Q: The target is a DUF3764 domain-containing protein from an unclassified Synechococcus, possibly just one domain of it: MLTHIVTFDLAVPYSQWLEGFDAHAAKRTEFGITTVFRGKAADADDKVCVILQAEPGVLERFMEASAEAMKDAGHKPETTQVKVYTA
The binder is an antibody Fv, starting as: VH: DVQLQESGPSLVKPSQTLSLTCSVTGDSVSSGAWSWIRKFPGNRLEYMGYVDSSGSTHYNPSLKSRISITRDTSKNQYYLDLNSVTTEDTATYYCANIAFNYWGQGTLVTVSA VL: DIVLTQSPATLSVTPGNSVSLSCRASQSVSIYLHWYQQKSHESPRLLIKAASTRESGIPSRFSGSGSGTDFTLSINSVETEDFGMYFCQQVKTETVTFGGGTKLEIK

Folding the sequences together gives this model.
């Protein structure tokens, strides 16, 4: 189980992105992806941080599979950064 | 404890459809995503694809026109169909979860006239 | 597709000696590489996940190292039950790929 800190910028309002993110919770759970945190920068409405836990490679493959859906949900894909941690 | 078990015919004729079942116990098929892998004679392993609980799939591009992976949540099973098989499809077929930490025992399928 | 090249193809070793098995990726897979042992007529057994994390129940004589494109599985003091096939697997990309394997056999 790895912890992923994922940050990215939005092309849509945060509230719109958040509705889409929360609506897809079941699909993340099917891949064994647990949401530890989701939120925006305290001083910016278009900068998102999510903290996710998954087995190795699962999040990366899920993001590849979901690339068009993430762009349609308002992600700016070139701004995505992932930092990976273990306990 | 999660367990996966493959079942199906051990012999299939060329041009037919190879159909296999994976039975899952200790977890729900509806709460996961599930894959198929095969091992050819000569020890080459090939990832085939997966299905999730919504029925969405990913397939290895090498198989895309011939493969179908489906599931039946009421039976707690998922399935492999491989169309138009040839002798080159002779392999041991494995089911596994999306994280690859649970594998079935494998079932040998021979494609022969 | 990401090609994984395992070397050597066959490795002969006297029990008690230590060995290293190599896996090289055609492009970076970060840490997203698994190692498996597979004996005849068995399913693959996960040994090491994410390059270096030993799976529960795997003996401490197995260890993994590397990141990016170069990975090593080390077996300290090989035991007779360790003979068999060893595969690496990258799990970074949606089309998951495997190495061609290394056969570990008794010298």
């Amino acid at each position: 189980m790895l912890t992923h800190i994922v940050t990215f910028d939005l092309a849509v309002p945060y509230s719109q992105w958040l509705e889409g993110f929360d609506a897809h919770a079941a699909k993340r759970t099917e891949f064994g992806i647990t949401t530890v945190f989701r939120g925006k920068a305290a001083d910016a409405d278009d900068k998102v941080c999510v903290i996710l836990q998954a087995e190795p490679g699962v999040l990366e493959r899920f993001m590849e599979a979901s690339a068009e859906a993430m762009k349609d949900a308002g992600h700016k894909p070139e701004t995505t950064q992932v930092k990976v941690y273990t306990a | 404890d999660v367990q996966l078990q493959e079942s199906g015919p051990s012999l299939v004729k060329p041009s037919q459809t190879l159909s296999l079942t994976c039975s899952v116990t200790g977890d729900s098929v509806s709460s996961g995503a599930w894959s198929w892998i095969r091992k050819f004679p000569g020890n080459r392993l090939e990832y085939m694809g997966y299905v999730d609980s919504s029925g969405s799939t990913h397939y290895n591009p090498s198989l895309k026109s011939r493969i179908s992976i489906t599931r039946d949540t009421s039976k707690n099973q998922y399935y492999l169909d491989l169309n138009s098989v040839t002798t080159e499809d002779t392999a041991t077929y494995y089911c596994a979860n999306i994280a690859f930490n649970y594998w079935g025992q494998g079932t040998l399928v021979t494609v022969s006239a | 597709d990401i090609v994984l090249t395992q070397s050597p193809a066959t490795l002969s070793v006297t029990p008690g000696n230590s060995v290293s098995l190599s896996c090289r990726a055609s492009q970076s897979v970060s840490i997203y590489l698994h190692w498996y042992q597979q004996k005849s007529h068995e399913s693959p057994r996960l040994l090491i996940k994410a390059a270096s994390t030993r799976e529960s129940g795997i003996p401490s004589r197995f260890s993994g190292s590397g990141s990016g494109t170069d990975f090593t599985l080390s077996i300290n003091s090989v035991e007779t039950e360790d003979f068999g096939m060893y595969f690496c697997q990258q799990v970074k990309t949606e089309t998951v790929t495997f190495g061609g394997g290394t056969k570990l056999e008794i010298k």
Where do they meet?

A: Mainly at helical residues K27, E30, F31 and those from V58 to A65, plus the loop from E55 to G57. Target residues have no prefix, while H: and L: mark the antibody's heavy and light chains, each numbered sequentially. All structures and binding outcomes here are computational estimates, with no measurement behind them.

Q: What happens with H:I98→T in CDR-H3 and L:Y32→H in CDR-L1?

A: The pair is predicted to weaken binding greatly. Originally, H:I98 rests against F31, while L:Y32 covers P56, G57 and E60 and hydrogen-bonds to E60. Smaller, more polar residues may sacrifice that packing, but the variant cannot be placed reliably.

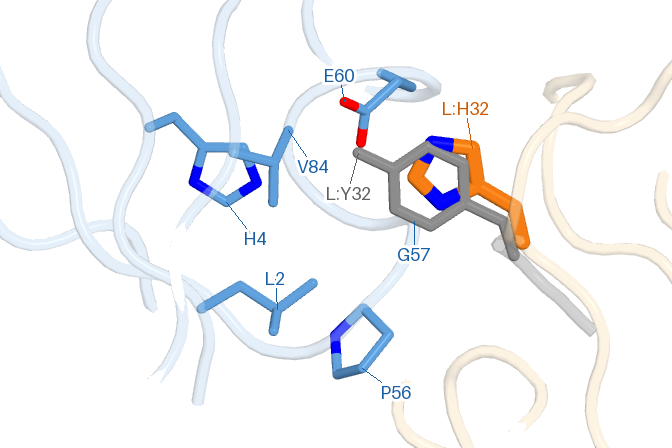
L:Y32→H overlaid on the earlier pose near P56, G57 and E60, with the old side chain gray, the new orange and target residues blue. Only one of the repeated predictions is pictured each time, with dashes for its possible hydrogen bonds; some don't hold up in repeat predictions, and the text doesn't count them.

Q: And H:Y50→V in CDR-H2?

A: It is predicted to destabilize the complex severely. Tyrosine reaches F31, whereas valine makes no lasting contact. H:A33 also loses E30 and F31, and H:F100 loses R61, suggesting that the ring helps seat other loops.

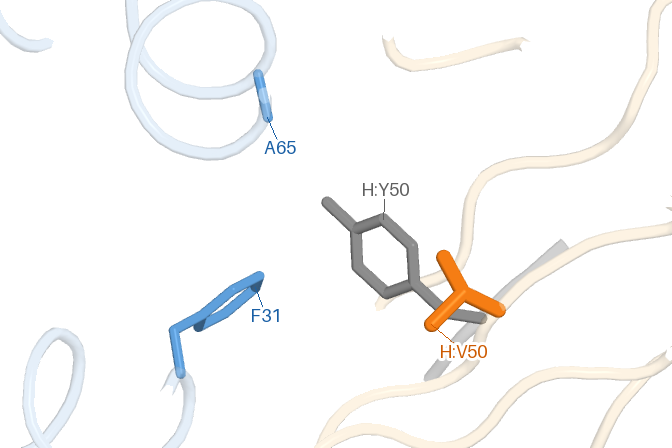
H:Y50→V with F31 and A65.

Q: What about H:S53→G in CDR-H2 with L:Y32→D?

A: Much weaker binding is predicted. Gone are the serine side chain that hydrogen-bonds to E30 and the ring over P56 and G57. Aspartate might also repel E60, though no dependable pose emerges and neither replacement is isolated.

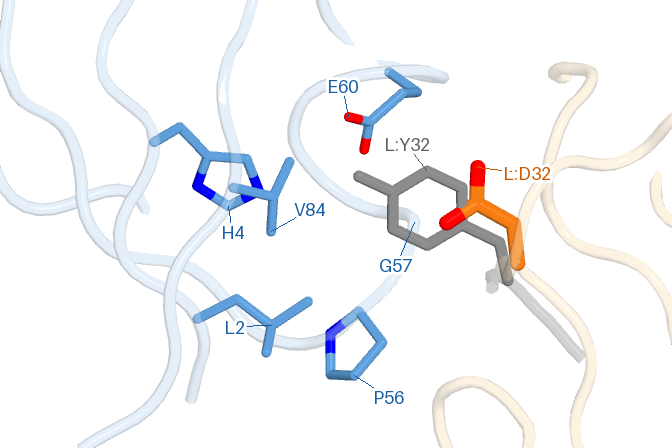
L:Y32→D overlaid on the earlier pose near P56, G57 and E60.

Q: How does the framework replacement L:K49→H fare?

A: It is predicted to destabilize the complex greatly, leaving its arrangement uncertain. Lysine forms a salt bridge with E55, which the shorter, mostly neutral histidine probably cannot sustain.

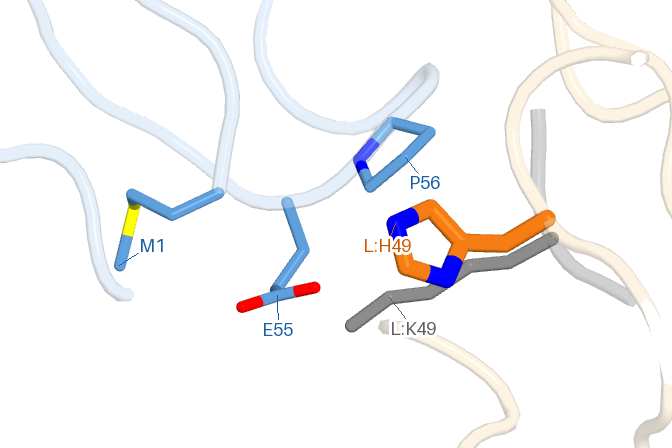
L:K49→H with M1, E55 and P56.

Q: What of H:F100→D in CDR-H3, L:H34→R in CDR-L1 and L:E94→L in CDR-L3?

A: Together they are predicted to weaken binding sharply. In the starting design, H:F100 lies against R61, L:H34 against P56, and L:E94 against E64 and A65. Putting charges where rings pack may be costly, but there is no trustworthy pose to explain the loss.

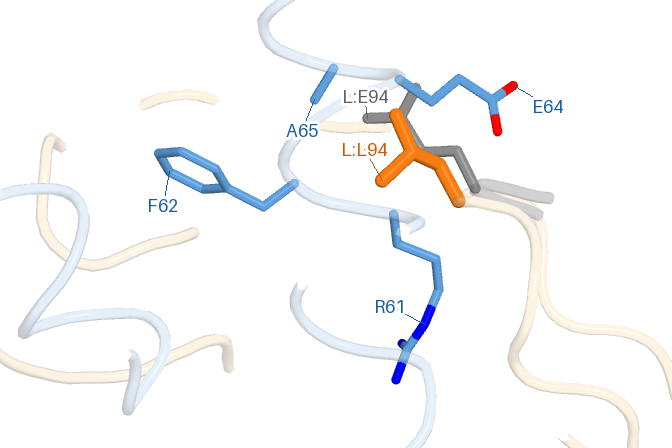
L:E94→L overlaid on the earlier pose near R61, E64 and A65.

Q: What does H:I98→Y do?

A: It is predicted to strengthen binding, and this variant becomes the incumbent, the design that subsequent replacements build on. Tyrosine keeps isoleucine's F31 contact and backbone hydrogen bond to R61, and adds packing against V58 and R61. The larger ring plausibly fills the space between them better, outweighing a lost backbone hydrogen bond between H:A33 and E30.

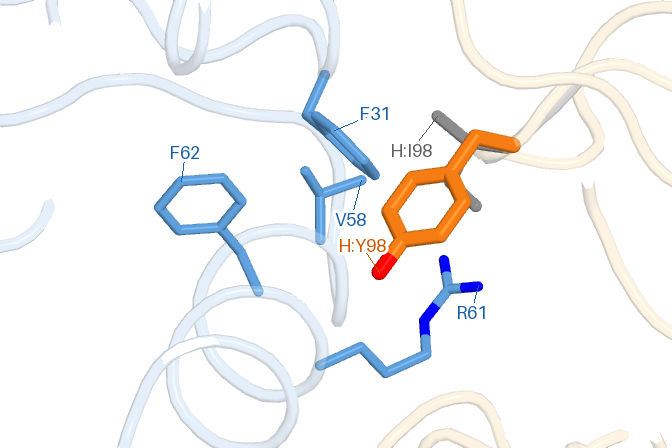
H:I98→Y with F31, V58, R61 and F62.

Q: And L:T93→K in CDR-L3?

A: Predicted binding is essentially unchanged, so the incumbent stays. Both residues only graze R61 and E64, and the added positive charge finds no salt bridge.

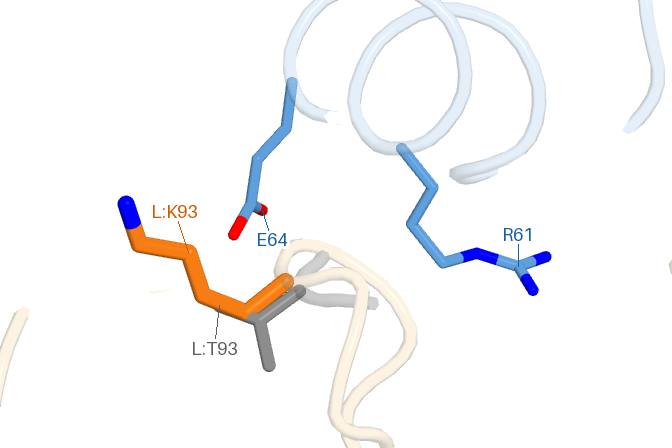
L:T93→K with R61 and E64.

Q: How about H:G32→L in CDR-H1?

A: The complex is predicted to be about as stable as before, and glycine stays. A glancing contact with E30 becomes a hydrogen bond between backbones, and hydrogen bonds appear from H:Y98 to F62 and from L:Y32 to E60. L:E94 leaves R61 and nears the like-charged E64, which may offset those gains.

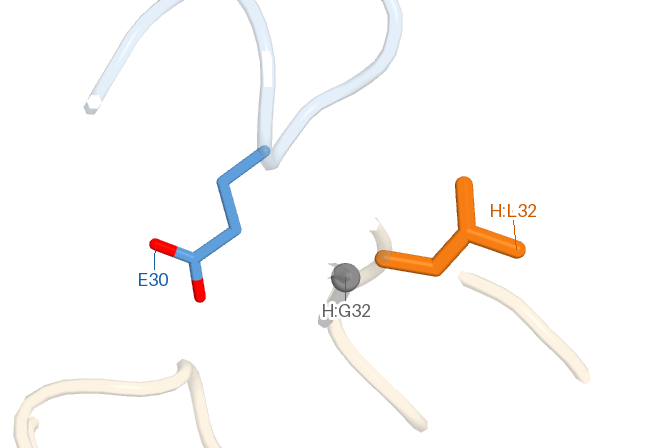
H:G32→L with E30.

Q: What comes of L:I31→L in CDR-L1?

A: It is predicted to make little difference to binding and is not kept. Either isomer merely brushes the strand residues L2 and V84, so reshaping this side chain probably has little to act on.

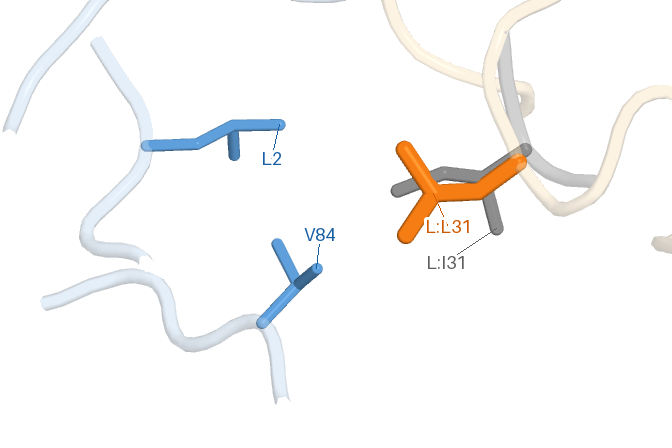
L:I31→L with L2 and V84.

Q: What about H:D52→A in CDR-H2, with H:Y98→I and L:E94→P?

A: This variant is predicted to destabilize the complex greatly. H:A52 gives up a salt bridge to K27, although H:S54 gains hydrogen bonds to E30. H:I98 lacks tyrosine's contacts with F31 and V58. L:P94, having no backbone NH, loses the hydrogen bond to E64, and its packing against R61 and A65 also goes. Any of these losses could contribute.

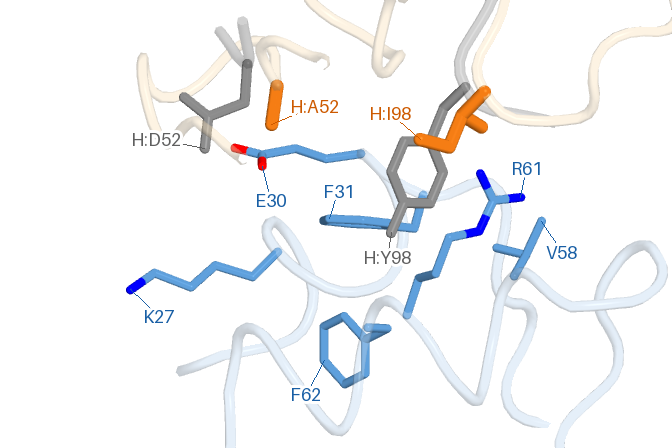
H:Y98→I and H:D52→A with K27, E30, F31, V58 and R61.

Q: And L:V91→M in CDR-L3?

A: Binding is predicted to weaken substantially. Valine touches G57, and its backbone hydrogen-bonds to R61. Methionine touches both but loses that bond, while H:A99 parts from E55 and H:F100 from R61. Despite new hydrogen bonds elsewhere, the longer side chain seems to crowd the fit around R61.

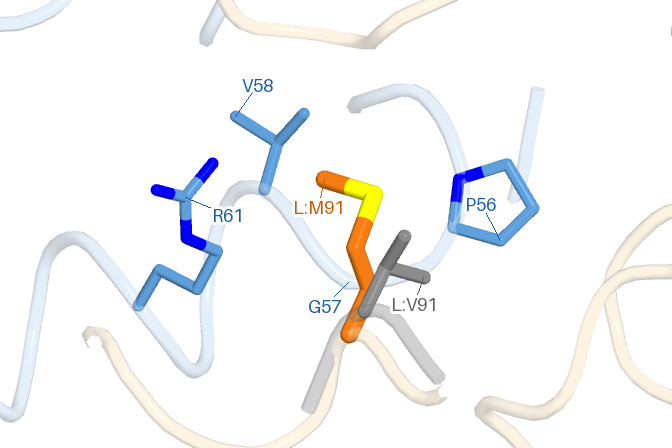
L:V91→M with P56, G57, V58 and R61.

Q: How do H:Y50→D, H:Y98→F and L:E94→D fare together?

A: They are predicted to destabilize the complex severely. H:F98 preserves tyrosine's contacts, but H:D50 loses F31, L:D94 retains only E64, and the backbone bond from L:V91 to R61 disappears. Losing the H:Y50 ring is a plausible cause, given the earlier valine result, though the other replacements may share the blame.

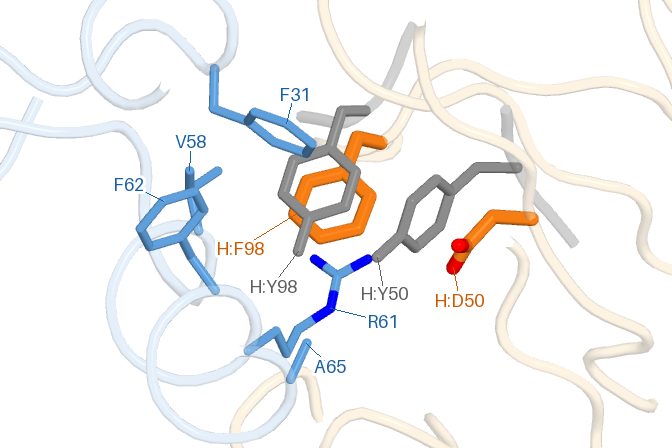
H:Y98→F and H:Y50→D with F31, V58, R61 and A65.

Q: What does H:A99→Q in CDR-H3 do?

A: It is predicted to leave binding about level, so alanine remains. Glutamine keeps the E55 contact, reaches V58 and hydrogen-bonds to the backbone of F31. Meanwhile H:F100 comes away from R61, perhaps cancelling the benefit.

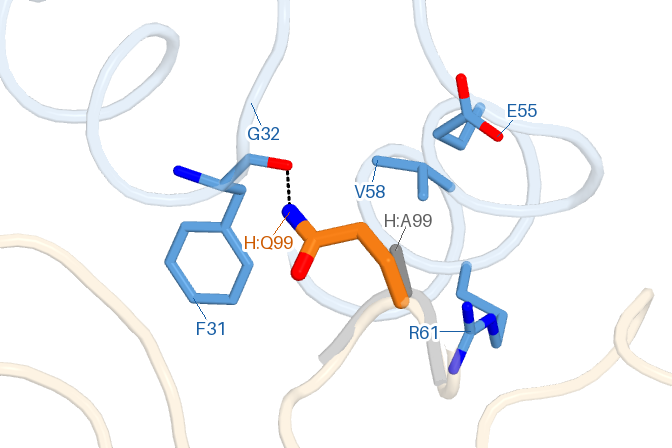
H:A99→Q with F31, E55, V58 and R61.

Q: What about L:Y32→E, with L:K92→E and L:E94→V in CDR-L3?

A: The combination is predicted to weaken binding drastically, and no reliable placement results. It removes the ring covering P56, G57 and E60, a lysine skimming E60, R61 and E64, and a glutamate lying against R61, E64 and A65. Lost packing and new negative charges near E60 may both hurt.

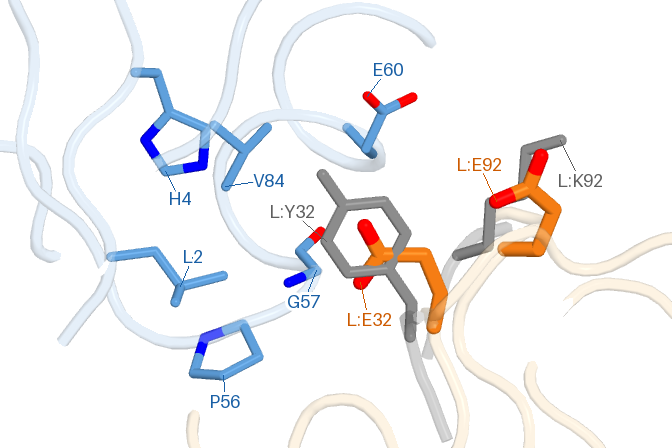
L:Y32→E and L:K92→E overlaid on the earlier pose near P56, G57 and E60.

Q: And H:D52→A with L:S30→L in CDR-L1 and L:T93→K?

A: This variant is predicted to stabilize the complex, and all three replacements enter the incumbent. H:A52 loses the K27 salt bridge but removes a negative charge beside E30, packing against E30 and F31 while H:S54 gains hydrogen bonds to E30. L:L30 just reaches E60, where serine has no steady contact, and L:K93 stays peripheral. Relief of repulsion is a plausible explanation, though not isolated. The earlier loss involving H:D52→A therefore probably reflects its companions.

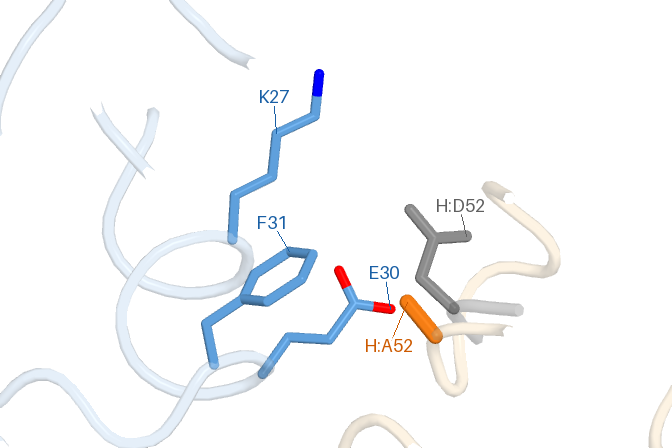
H:D52→A with K27, E30 and F31.

Q: What happens with H:S30→T in CDR-H1 and H:S56→D in CDR-H2?

A: The pair is predicted to strengthen binding and is carried forward. Neither serine contacts the target consistently, nor does the new threonine. H:D56, however, forms a salt bridge with K27. Regaining a partner for that lysine may outweigh aspartate's proximity to E30 and the loss of the H:S53 side-chain hydrogen bond, although the two replacements are not assessed separately.

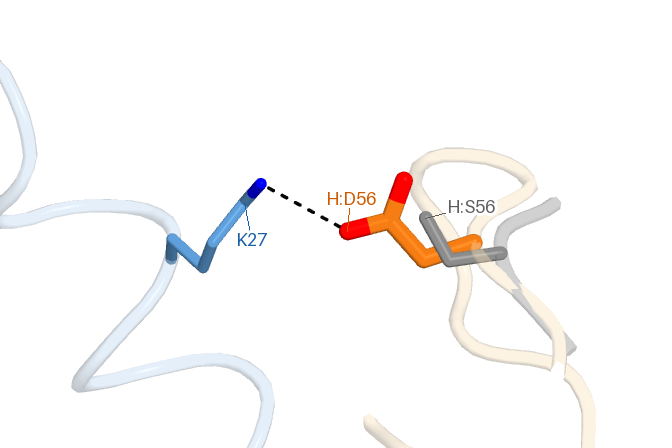
H:S56→D with K27.

Q: Which design is best overall?

A: The incumbent carrying H:S30→T, H:D52→A, H:S56→D, H:I98→Y, L:S30→L and L:T93→K. It has a confidently modelled interface and is predicted to bind far more strongly than the start. Its sequence is: VH: DVQLQESGPSLVKPSQTLSLTCSVTGDSVTSGAWSWIRKFPGNRLEYMGYVASSGDTHYNPSLKSRISITRDTSKNQYYLDLNSVTTEDTATYYCANYAFNYWGQGTLVTVSA VL: DIVLTQSPATLSVTPGNSVSLSCRASQSVLIYLHWYQQKSHESPRLLIKAASTRESGIPSRFSGSGSGTDFTLSINSVETEDFGMYFCQQVKKETVTFGGGTKLEIK

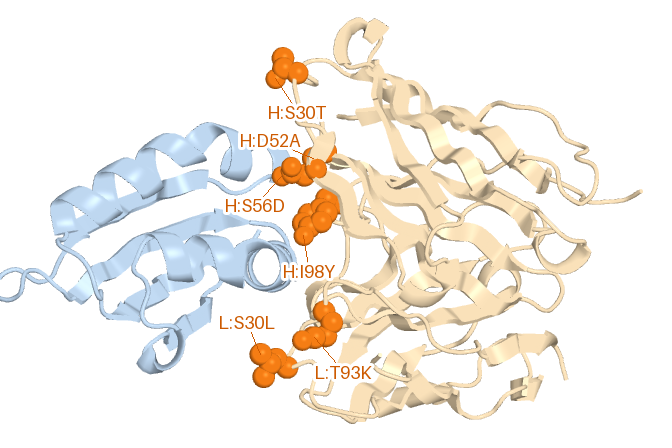
The whole final complex, with the target pale blue, the binder pale orange and side chains that differ from the start as orange spheres.

Q: What does this target want from a binder?

A: The predictions favor aromatic packing: H:Y98 across F31, V58 and R61, H:Y50 on F31, and probably L:Y32 over P56, G57 and E60, although that position changes only in combinations. Around R61, they favor a compact L:V91 with its backbone hydrogen bond intact, alongside H:F100. The best design also retains the backbone bond from L:E94 to E64.

For charged partners, they favor L:K49 opposite E55 and, less certainly, H:D56 opposite K27, with a small neutral H:A52 and hydrogen-bonding serines beside E30.

They argue against shrinking the tyrosines, lengthening L:V91 or losing the E55 salt bridge, and more tentatively against acids near E60 or proline in place of L:E94. Added contacts bring little predicted benefit when existing ones around R61 give way in exchange for them, as with H:A99→Q.